The target is a cell wall hydrolase SleB domain-containing protein from Syntrophobacteraceae, or possibly one domain of it.

Here is its sequence: MVMLSLQELGDAELLARCIYGEARGEGLNGMIAVGHVVMNRYDAGGRYGVGLKGVILKPRQFSCFNSDDPNFKQITQREMVGDLISVCRSVADLLLEMTPGARRKEDPTHGATHYHAASIRPYWAGSSNMTFCVKIGNHLFWKEG

And here is the 85-residue minibinder we start from: QRRRRSASDDDIYMLVRFLRLFVKHAKRSRESPKEYTKRLQVIFNIFLRQVDEDDDLDDEEKEDLRREIEELVAEAEAALAQRRR

Predicted structure:
């Protein structure tokens, strides 16, 4: 089967699939939080990539887009169907409709740009340029200065 | 600054805030009522299940949250009905 080119997806669908692949096991709270992290990176003026697709598809930034990730096959299907991806699409649509100011006001991560499972500690966690923001579900969220 | 609460209480507050944002979006977006209703139904059902299954809420708190969610559903449906014209 020919693999879908992720660059061909619209921004909302790509964001929805990112949220799904990163947070589908974390419940609605985790999906909202991951969505805000992506948008915080997007709102950072090119620091994390150019445009929304540049942020999401930047190599090694979101593991669900690695071909060996358990979610990869599912999120690269031509058509994703089901209640969970429908929820992720709703989260993505709402986030894209909001202004950057509205997103900041409603952001449960308090401006986080990074997160990791509580069970691991990546090399950047606790670095002097990283500020801990919040724990949501099983993930810790951090803001890069 | 958020009040100190159990992790379950914080999750419920986040869900209620998110649901209110969806209702505001329905009023403003002018998106197709059919598609928006489908999305709202999925999200509302997930919220109601989470309330019903929450072990940290007592029966009165669950009933209060269910009533708030039902009021938000009614508000969203009324806003969408206005848009079909």
């Amino acid at each position: 089967m020919v693999m879908l080119s992720l660059q061909e997806l619209g921004d909302a669908e790509l964001l929805a699939r990112c949220i799904y692949g990163e947070a589908r096991g974390e419940g609605l709270n985790g999906m909202i939080a991951v969505g805000h992290v992506v948008m915080n990176r997007y709102d950072a003026g090119g620091r994390y990539g150019v445009g929304l697709k540049g942020v999401i598809l930047k190599p090694r930034q979101f593991s669900c887009f690695n071909s060996d990730d358990p979610n990869f096959k599912q999120i690269t299907q031509r058509e994703m169907v089901g209640d969970l991806i429908s929820v992720c699409r709703s989260v993505a649509d709402l986030l894209l409709e909001m202004t950057p100011g509205a997103r900041r006001k409603e952001d449960p991560t308090h401006g986080a740009t990074h997160y990791h499972a509580a069970s691991i500690r990546p090399y950047w966690a606790g670095s002097s340029n990283m500020t801990f923001c919040v724990k949501i579900g099983n993930h810790l969220f951090w803001k890069e200065g | 600054q958020r009040r100190r609460r159990s992790a379950s209480d914080d999750d419920i507050y986040m869900l209620v805030r998110f649901l209110r944002l969806f209702v505001k979006h329905a009023k403003r977006s002018r998106e197709s009522p059919k598609e928006y209703t489908k999305r709202l139904q999925v999200i509302f059902n997930i919220f109601l299940r989470q309330v019903d299954e929450d072990d940290d809420l007592d029966d009165e708190e669950k009933e209060d949250l269910r009533r708030e969610i039902e009021e938000l559903v009614a508000e969203a449906e009324a806003a969408l009905a206005q848009r079909r014209r």

The site on the target is mostly helical. L28, I32, V87, V91 and L94 offer a hydrophobic surface, accompanied by polar N29 and S90 and acidic D83, D93, E97 and E106. The binder meets it with two helices.

All the structures and outcomes here are computed, and none is measured in an assay. At each step, replacements are made in the best design so far, which I'll call the parent sequence, and they carry forward only if they improve on it.

We begin with L15S, in the binder's first helix. Once it is made, the predicted interaction with the target is essentially preserved. Leucine rests against target L28 and N29, whereas serine makes a hydrogen bond to N29. Some contacts elsewhere disappear, including the salt bridge from binder R17 to target E106, with little apparent cost. The parent sequence stays.

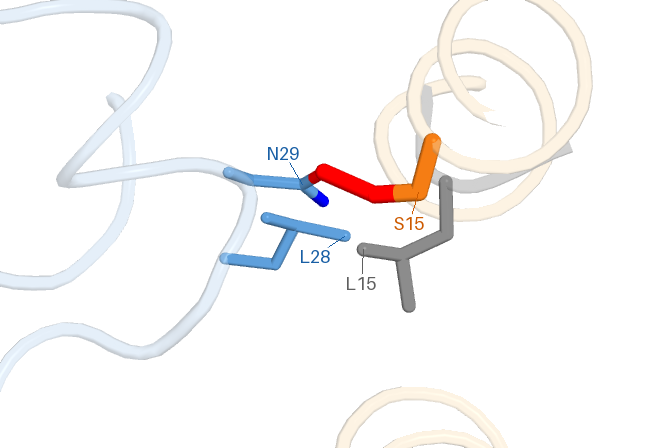
L15S beside target L28 and N29, with the old side chain in gray, the new one in orange and target residues in blue. These views use one predicted model apiece and draw its polar contacts as dashes; the description keeps to bonds found in a majority of the models.

Next comes I43Y, in the second helix, and the calculation suggests far poorer binding. The original isoleucine only grazes target S90. With tyrosine, the binder cannot be placed reliably, so we have no new contacts to inspect. Perhaps the ring is too bulky for this position.

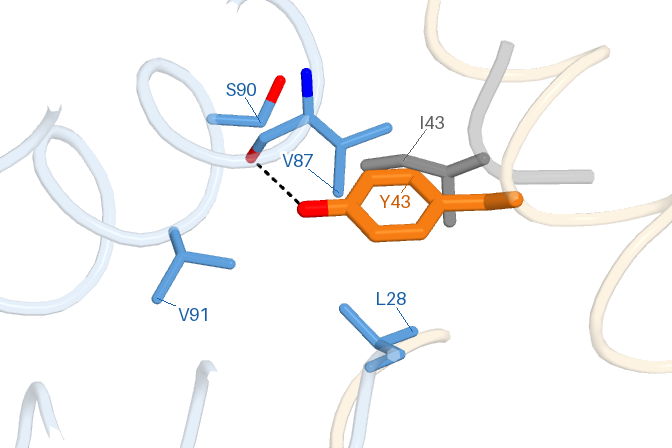
I43Y with target L28, V87, S90 and V91.

Once L15M is introduced, the binder is predicted to be neither tighter nor weaker. Methionine keeps leucine's contact with target N29 and gives up the one with L28. As with serine, losing that hydrophobic contact seems tolerable, but nothing is gained.

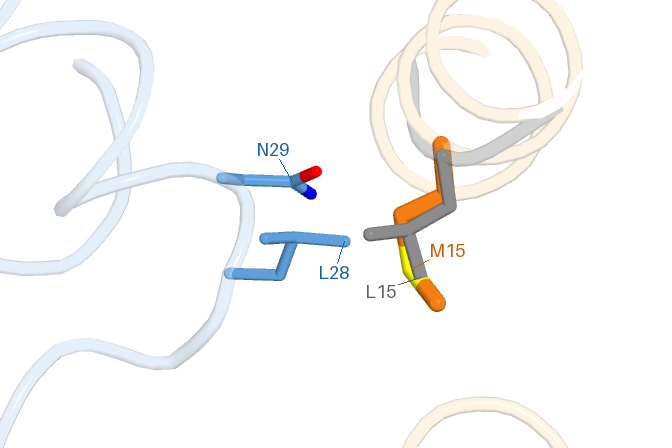
L15M next to target L28 and N29.

With D11N+L21H, both in the first helix, the modelled hold on the target is about unchanged. Binder residue 11 still touches target N29 but loses its hydrogen bond there. Histidine keeps leucine's contacts with target L94 and E106 and adds a hydrogen bond to E106, a natural partner for a donor. The gain and loss may offset each other, and neither replacement is kept.

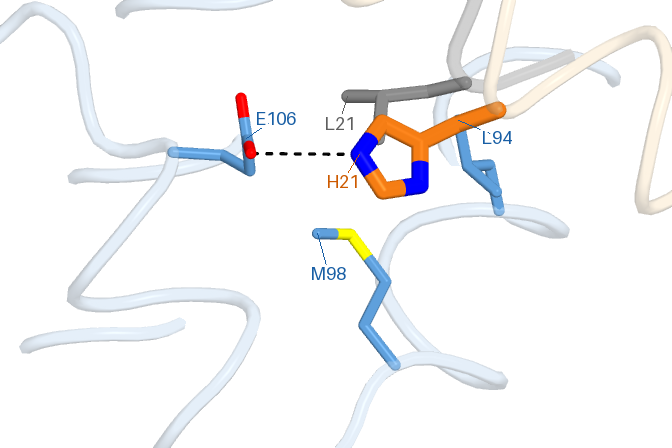
L21H among target L94, M98 and E106.

For F18L+I43V, predicted binding is far worse than that of the parent sequence. Binder F18, in the first helix, normally nestles among target L28, I32, V91 and L94, while binder I43 sits at the edge of contact. Both replacements shrink a hydrophobic side chain, and no dependable structure of the complex emerges. Lost packing is plausible, though we can't divide the blame.

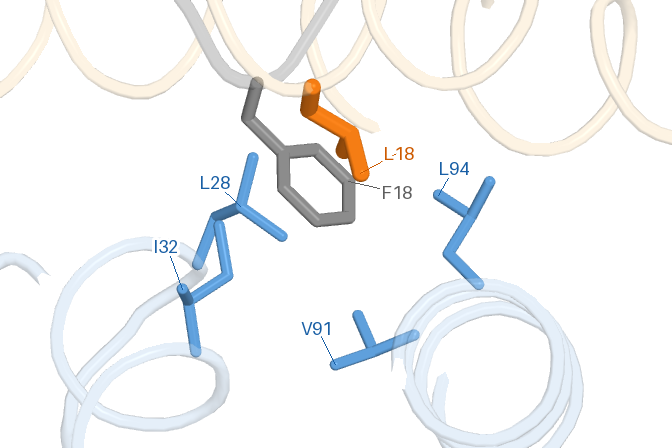
F18L amid target L28, I32, V91 and L94.

Once F18K is made, the predicted interaction is undermined. The binder's placement becomes uncertain, but chemistry offers a likely reason: a flat, nonpolar ring surrounded by the target's hydrophobic side chains becomes a flexible chain whose charge is costly to bury.

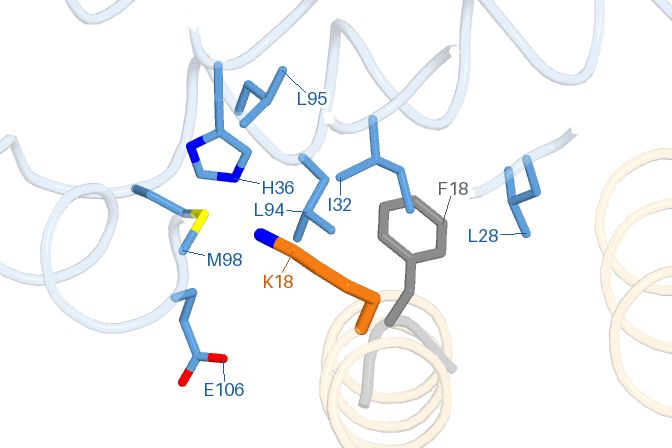
F18K with nearby target residues, including L28, I32, L94 and E106.

Evaluating M14Q+F18L suggests poorer binding in the model. In the parent sequence, M14 on the first helix lies against target N29 and P108. This step makes that residue more polar while also removing the ring at binder position 18. There is no trustworthy arrangement to examine, and although F18L is again a suspect, it has not been tested alone.

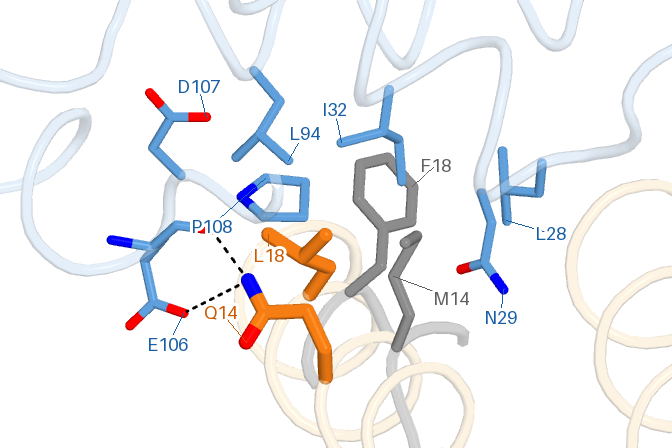
M14Q+F18L near target L28, N29, I32, L94 and P108.

Once F18I+R39F is introduced, the design is expected to be a far weaker binder. Binder R39, on the second helix, leans on target S90 and forms a salt bridge with D93. So this pair removes both a charge pairing and the ring at position 18, and the complex is no longer modelled with confidence. Either loss could matter.

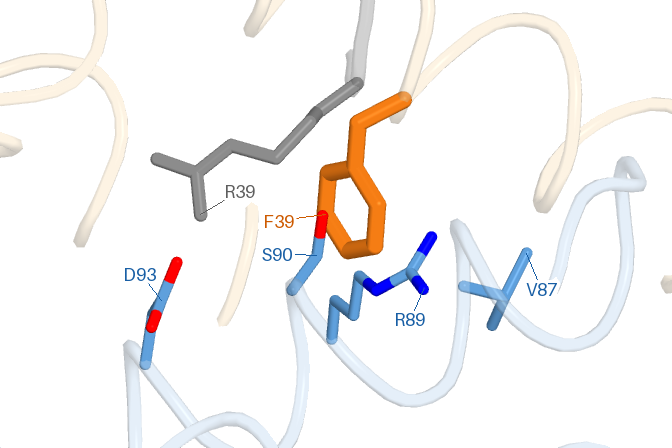
R39F with target V87, R89, S90 and D93.

With R39F alone, the predicted hold loosens sharply. Again the binder has no reliable placement, but now we know that this replacement is enough to do the damage. Phenylalanine cannot pair with target D93 as arginine does, and it probably suits the polar surroundings of target S90 poorly.

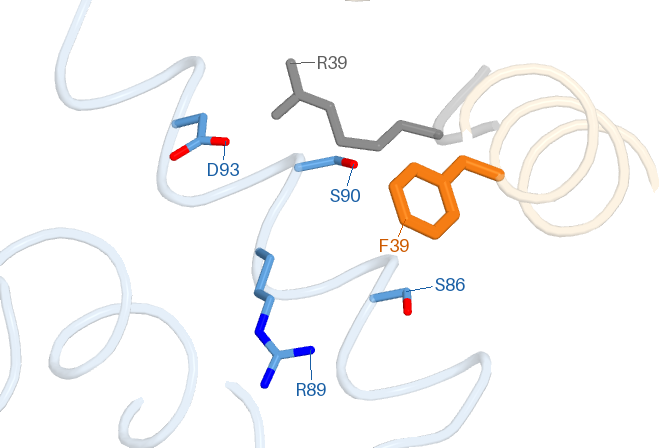
R39F alongside target S86, R89, S90 and D93.

For I12F, in the first helix, computed binding is far better than that of the parent sequence. Neither side chain makes a steady contact with the target, so direct contacts don't explain it. Elsewhere, binder I43 and I46 now reach target L28, and binder Q50 reaches target G27. Meanwhile binder D11 and M14 stop packing against target N29, and binder H25 against target E97. The ring may shift how the helices sit, engaging the second more fully. I12F joins the parent sequence.

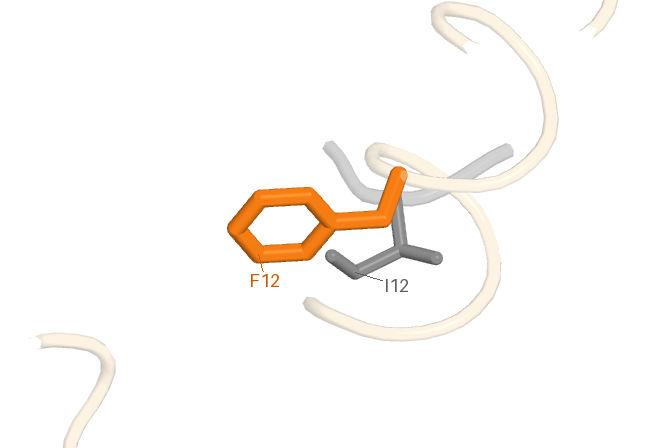
I12F, with no target residue close enough to be drawn.

Once R3Q+H25A is made, the predicted interaction is strengthened. Binder position 3, in a loop, has no lasting target contact before or after. In the first helix, H25 only brushes target L94 and E97, and alanine just brushes E97. What's new is a salt bridge from binder R28 to target E97. The smaller alanine might give that arginine room, but neither replacement is tested separately. Both carry forward.

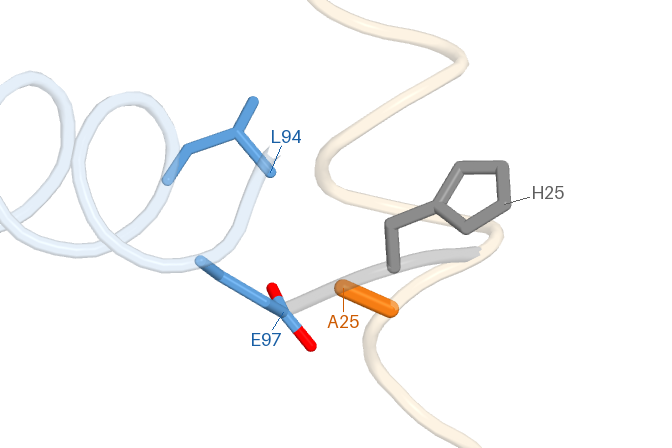
H25A near target L94 and E97.

Modelling R5Y+M14W suggests largely unchanged binding. Binder position 5, in a loop, makes no steady contact either way. Tryptophan reaches target N29, I32 and P108, where methionine now meets only P108, but binder F18 loses touch with target V91. A larger side chain can evidently add contacts without a net benefit, and the pair is left behind.

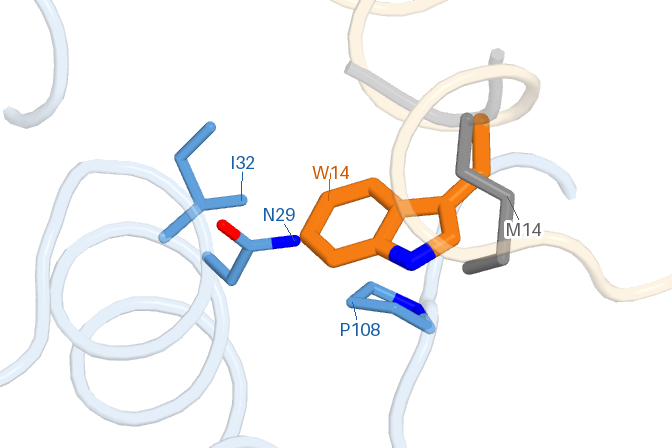
M14W beside target N29, I32 and P108.

Once L15I+I46V is introduced, the design becomes a tighter binder in the prediction. Isoleucine at 15 keeps target L28 and N29 and adds I32. Valine at 46, in the second helix, retains the contacts with target L28 and V87. Binder M14 regains target N29, and binder Q50 trades packing against target L28 for a hydrogen bond to N29. These modest changes of shape may together improve the fit, and both enter the parent sequence.

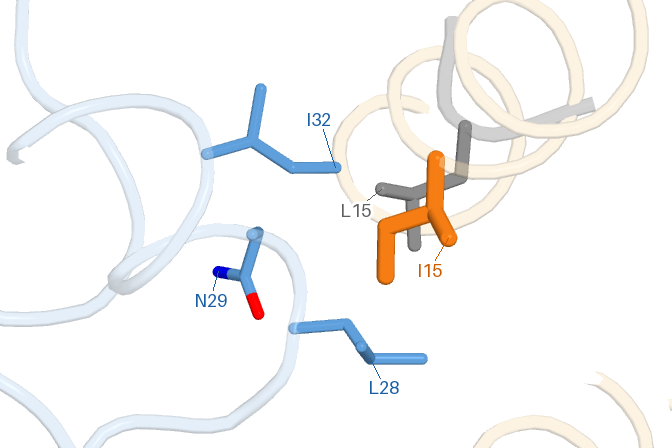
L15I with target L28, N29 and I32.

With V42L, in the second helix, the computed hold is much the same. Valine touches target D83, and the longer leucine reaches V87 as well. That added hydrophobic contact brings no clear advantage, so valine stays.

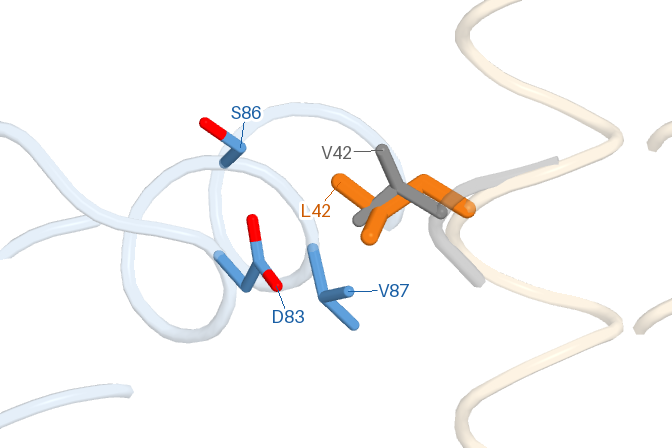
V42L next to target D83, S86 and V87.

For K34D+V42L, predicted binding is about equal to that of the parent sequence. Leucine again adds target V87 to D83, and binder F18 picks up target L95. Binder position 34, in the second helix, has no steady target contact with either charge, which may be why the reversal is tolerated. Neither replacement is retained.

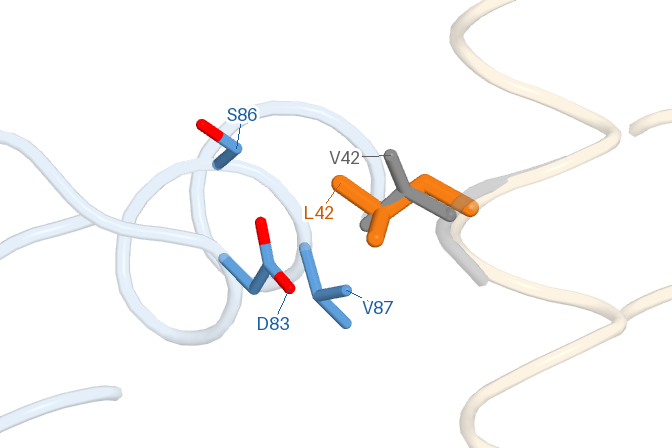
V42L, from K34D+V42L, with target D83, S86 and V87.

Once R39A+V42L is made, the modelled interaction is weakened. In the parent sequence, R39 hydrogen-bonds to target S90 and the backbone of R89, besides forming its salt bridge with D93. Alanine merely skims S90. Leucine makes the same contacts as when it was neutral on its own, so the loss most likely comes from removing arginine's polar network.

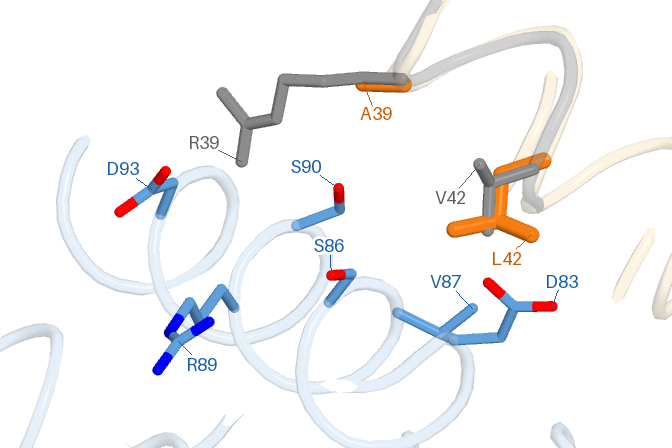
R39A+V42L with target D83, V87, R89, S90 and D93.

The calculation for R17V+F22I, both in the first helix, suggests little change in binding. Valine gives up arginine's salt bridge with target E106, while isoleucine keeps phenylalanine's contacts with target S90 and L94. Binder F18 gains target L95 and binder L21 gains target L94, which may compensate. We keep the parent sequence.

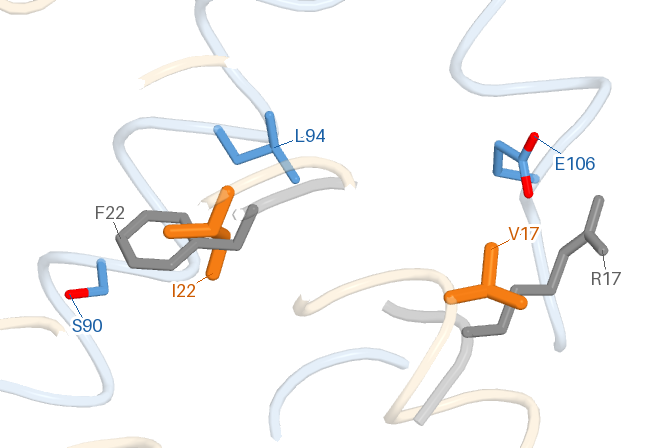
R17V+F22I near target S90, L94 and E106.

Once F18I is introduced, the binder is predicted to be weaker. Phenylalanine spans target I32, V91 and L94, but isoleucine reaches only I32. Binder I15 also loses target I32, and binder I43 loses target L28 and V87. New contacts from binder L21, F22 and I43 apparently don't make up the difference. Being hydrophobic seems insufficient here without the ring's reach, and phenylalanine stays.

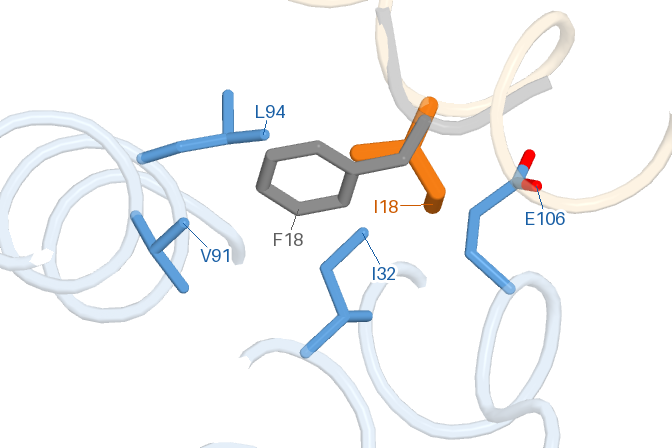
F18I among target I32, V91, L94 and E106.

The best design overall therefore carries R3Q+I12F+L15I+H25A+I46V, and its predicted binding is far better than that of the start, with a confidently modelled interface.

Its sequence is: QRQRRSASDDDFYMIVRFLRLFVKAAKRSRESPKEYTKRLQVIFNVFLRQVDEDDDLDDEEKEDLRREIEELVAEAEAALAQRRR

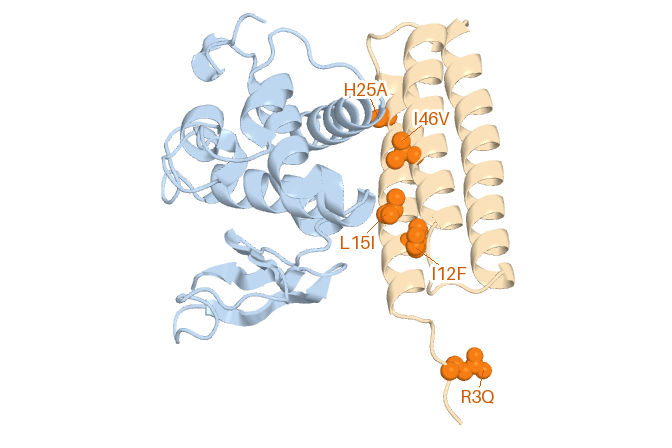
The whole final complex, with the target in pale blue, the binder in pale orange and side chains that differ from the start as orange spheres.

So what does this target want from a binder? The predictions favor two anchors: phenylalanine at binder position 18, spread across target I32, V91 and L94, and arginine at binder position 39, engaging target R89, S90 and D93. Around them, they favor compact, branched hydrophobic side chains at binder positions 15, 43 and 46, gathered about target L28. They also favor phenylalanine at binder position 12, apparently through an indirect effect, and alanine at 25 together with glutamine at 3.

Polar contacts complete the modelled interface, with binder Q50 meeting target N29, and binder R17 and R28 pairing with target E106 and E97, although R17 appears replaceable. Binder positions 14, 21, 22 and 42 also accept some variation. What the predictions advise against is a smaller or charged side chain at 18, a bulky tyrosine at 43, and a nonpolar residue in place of the arginine at 39.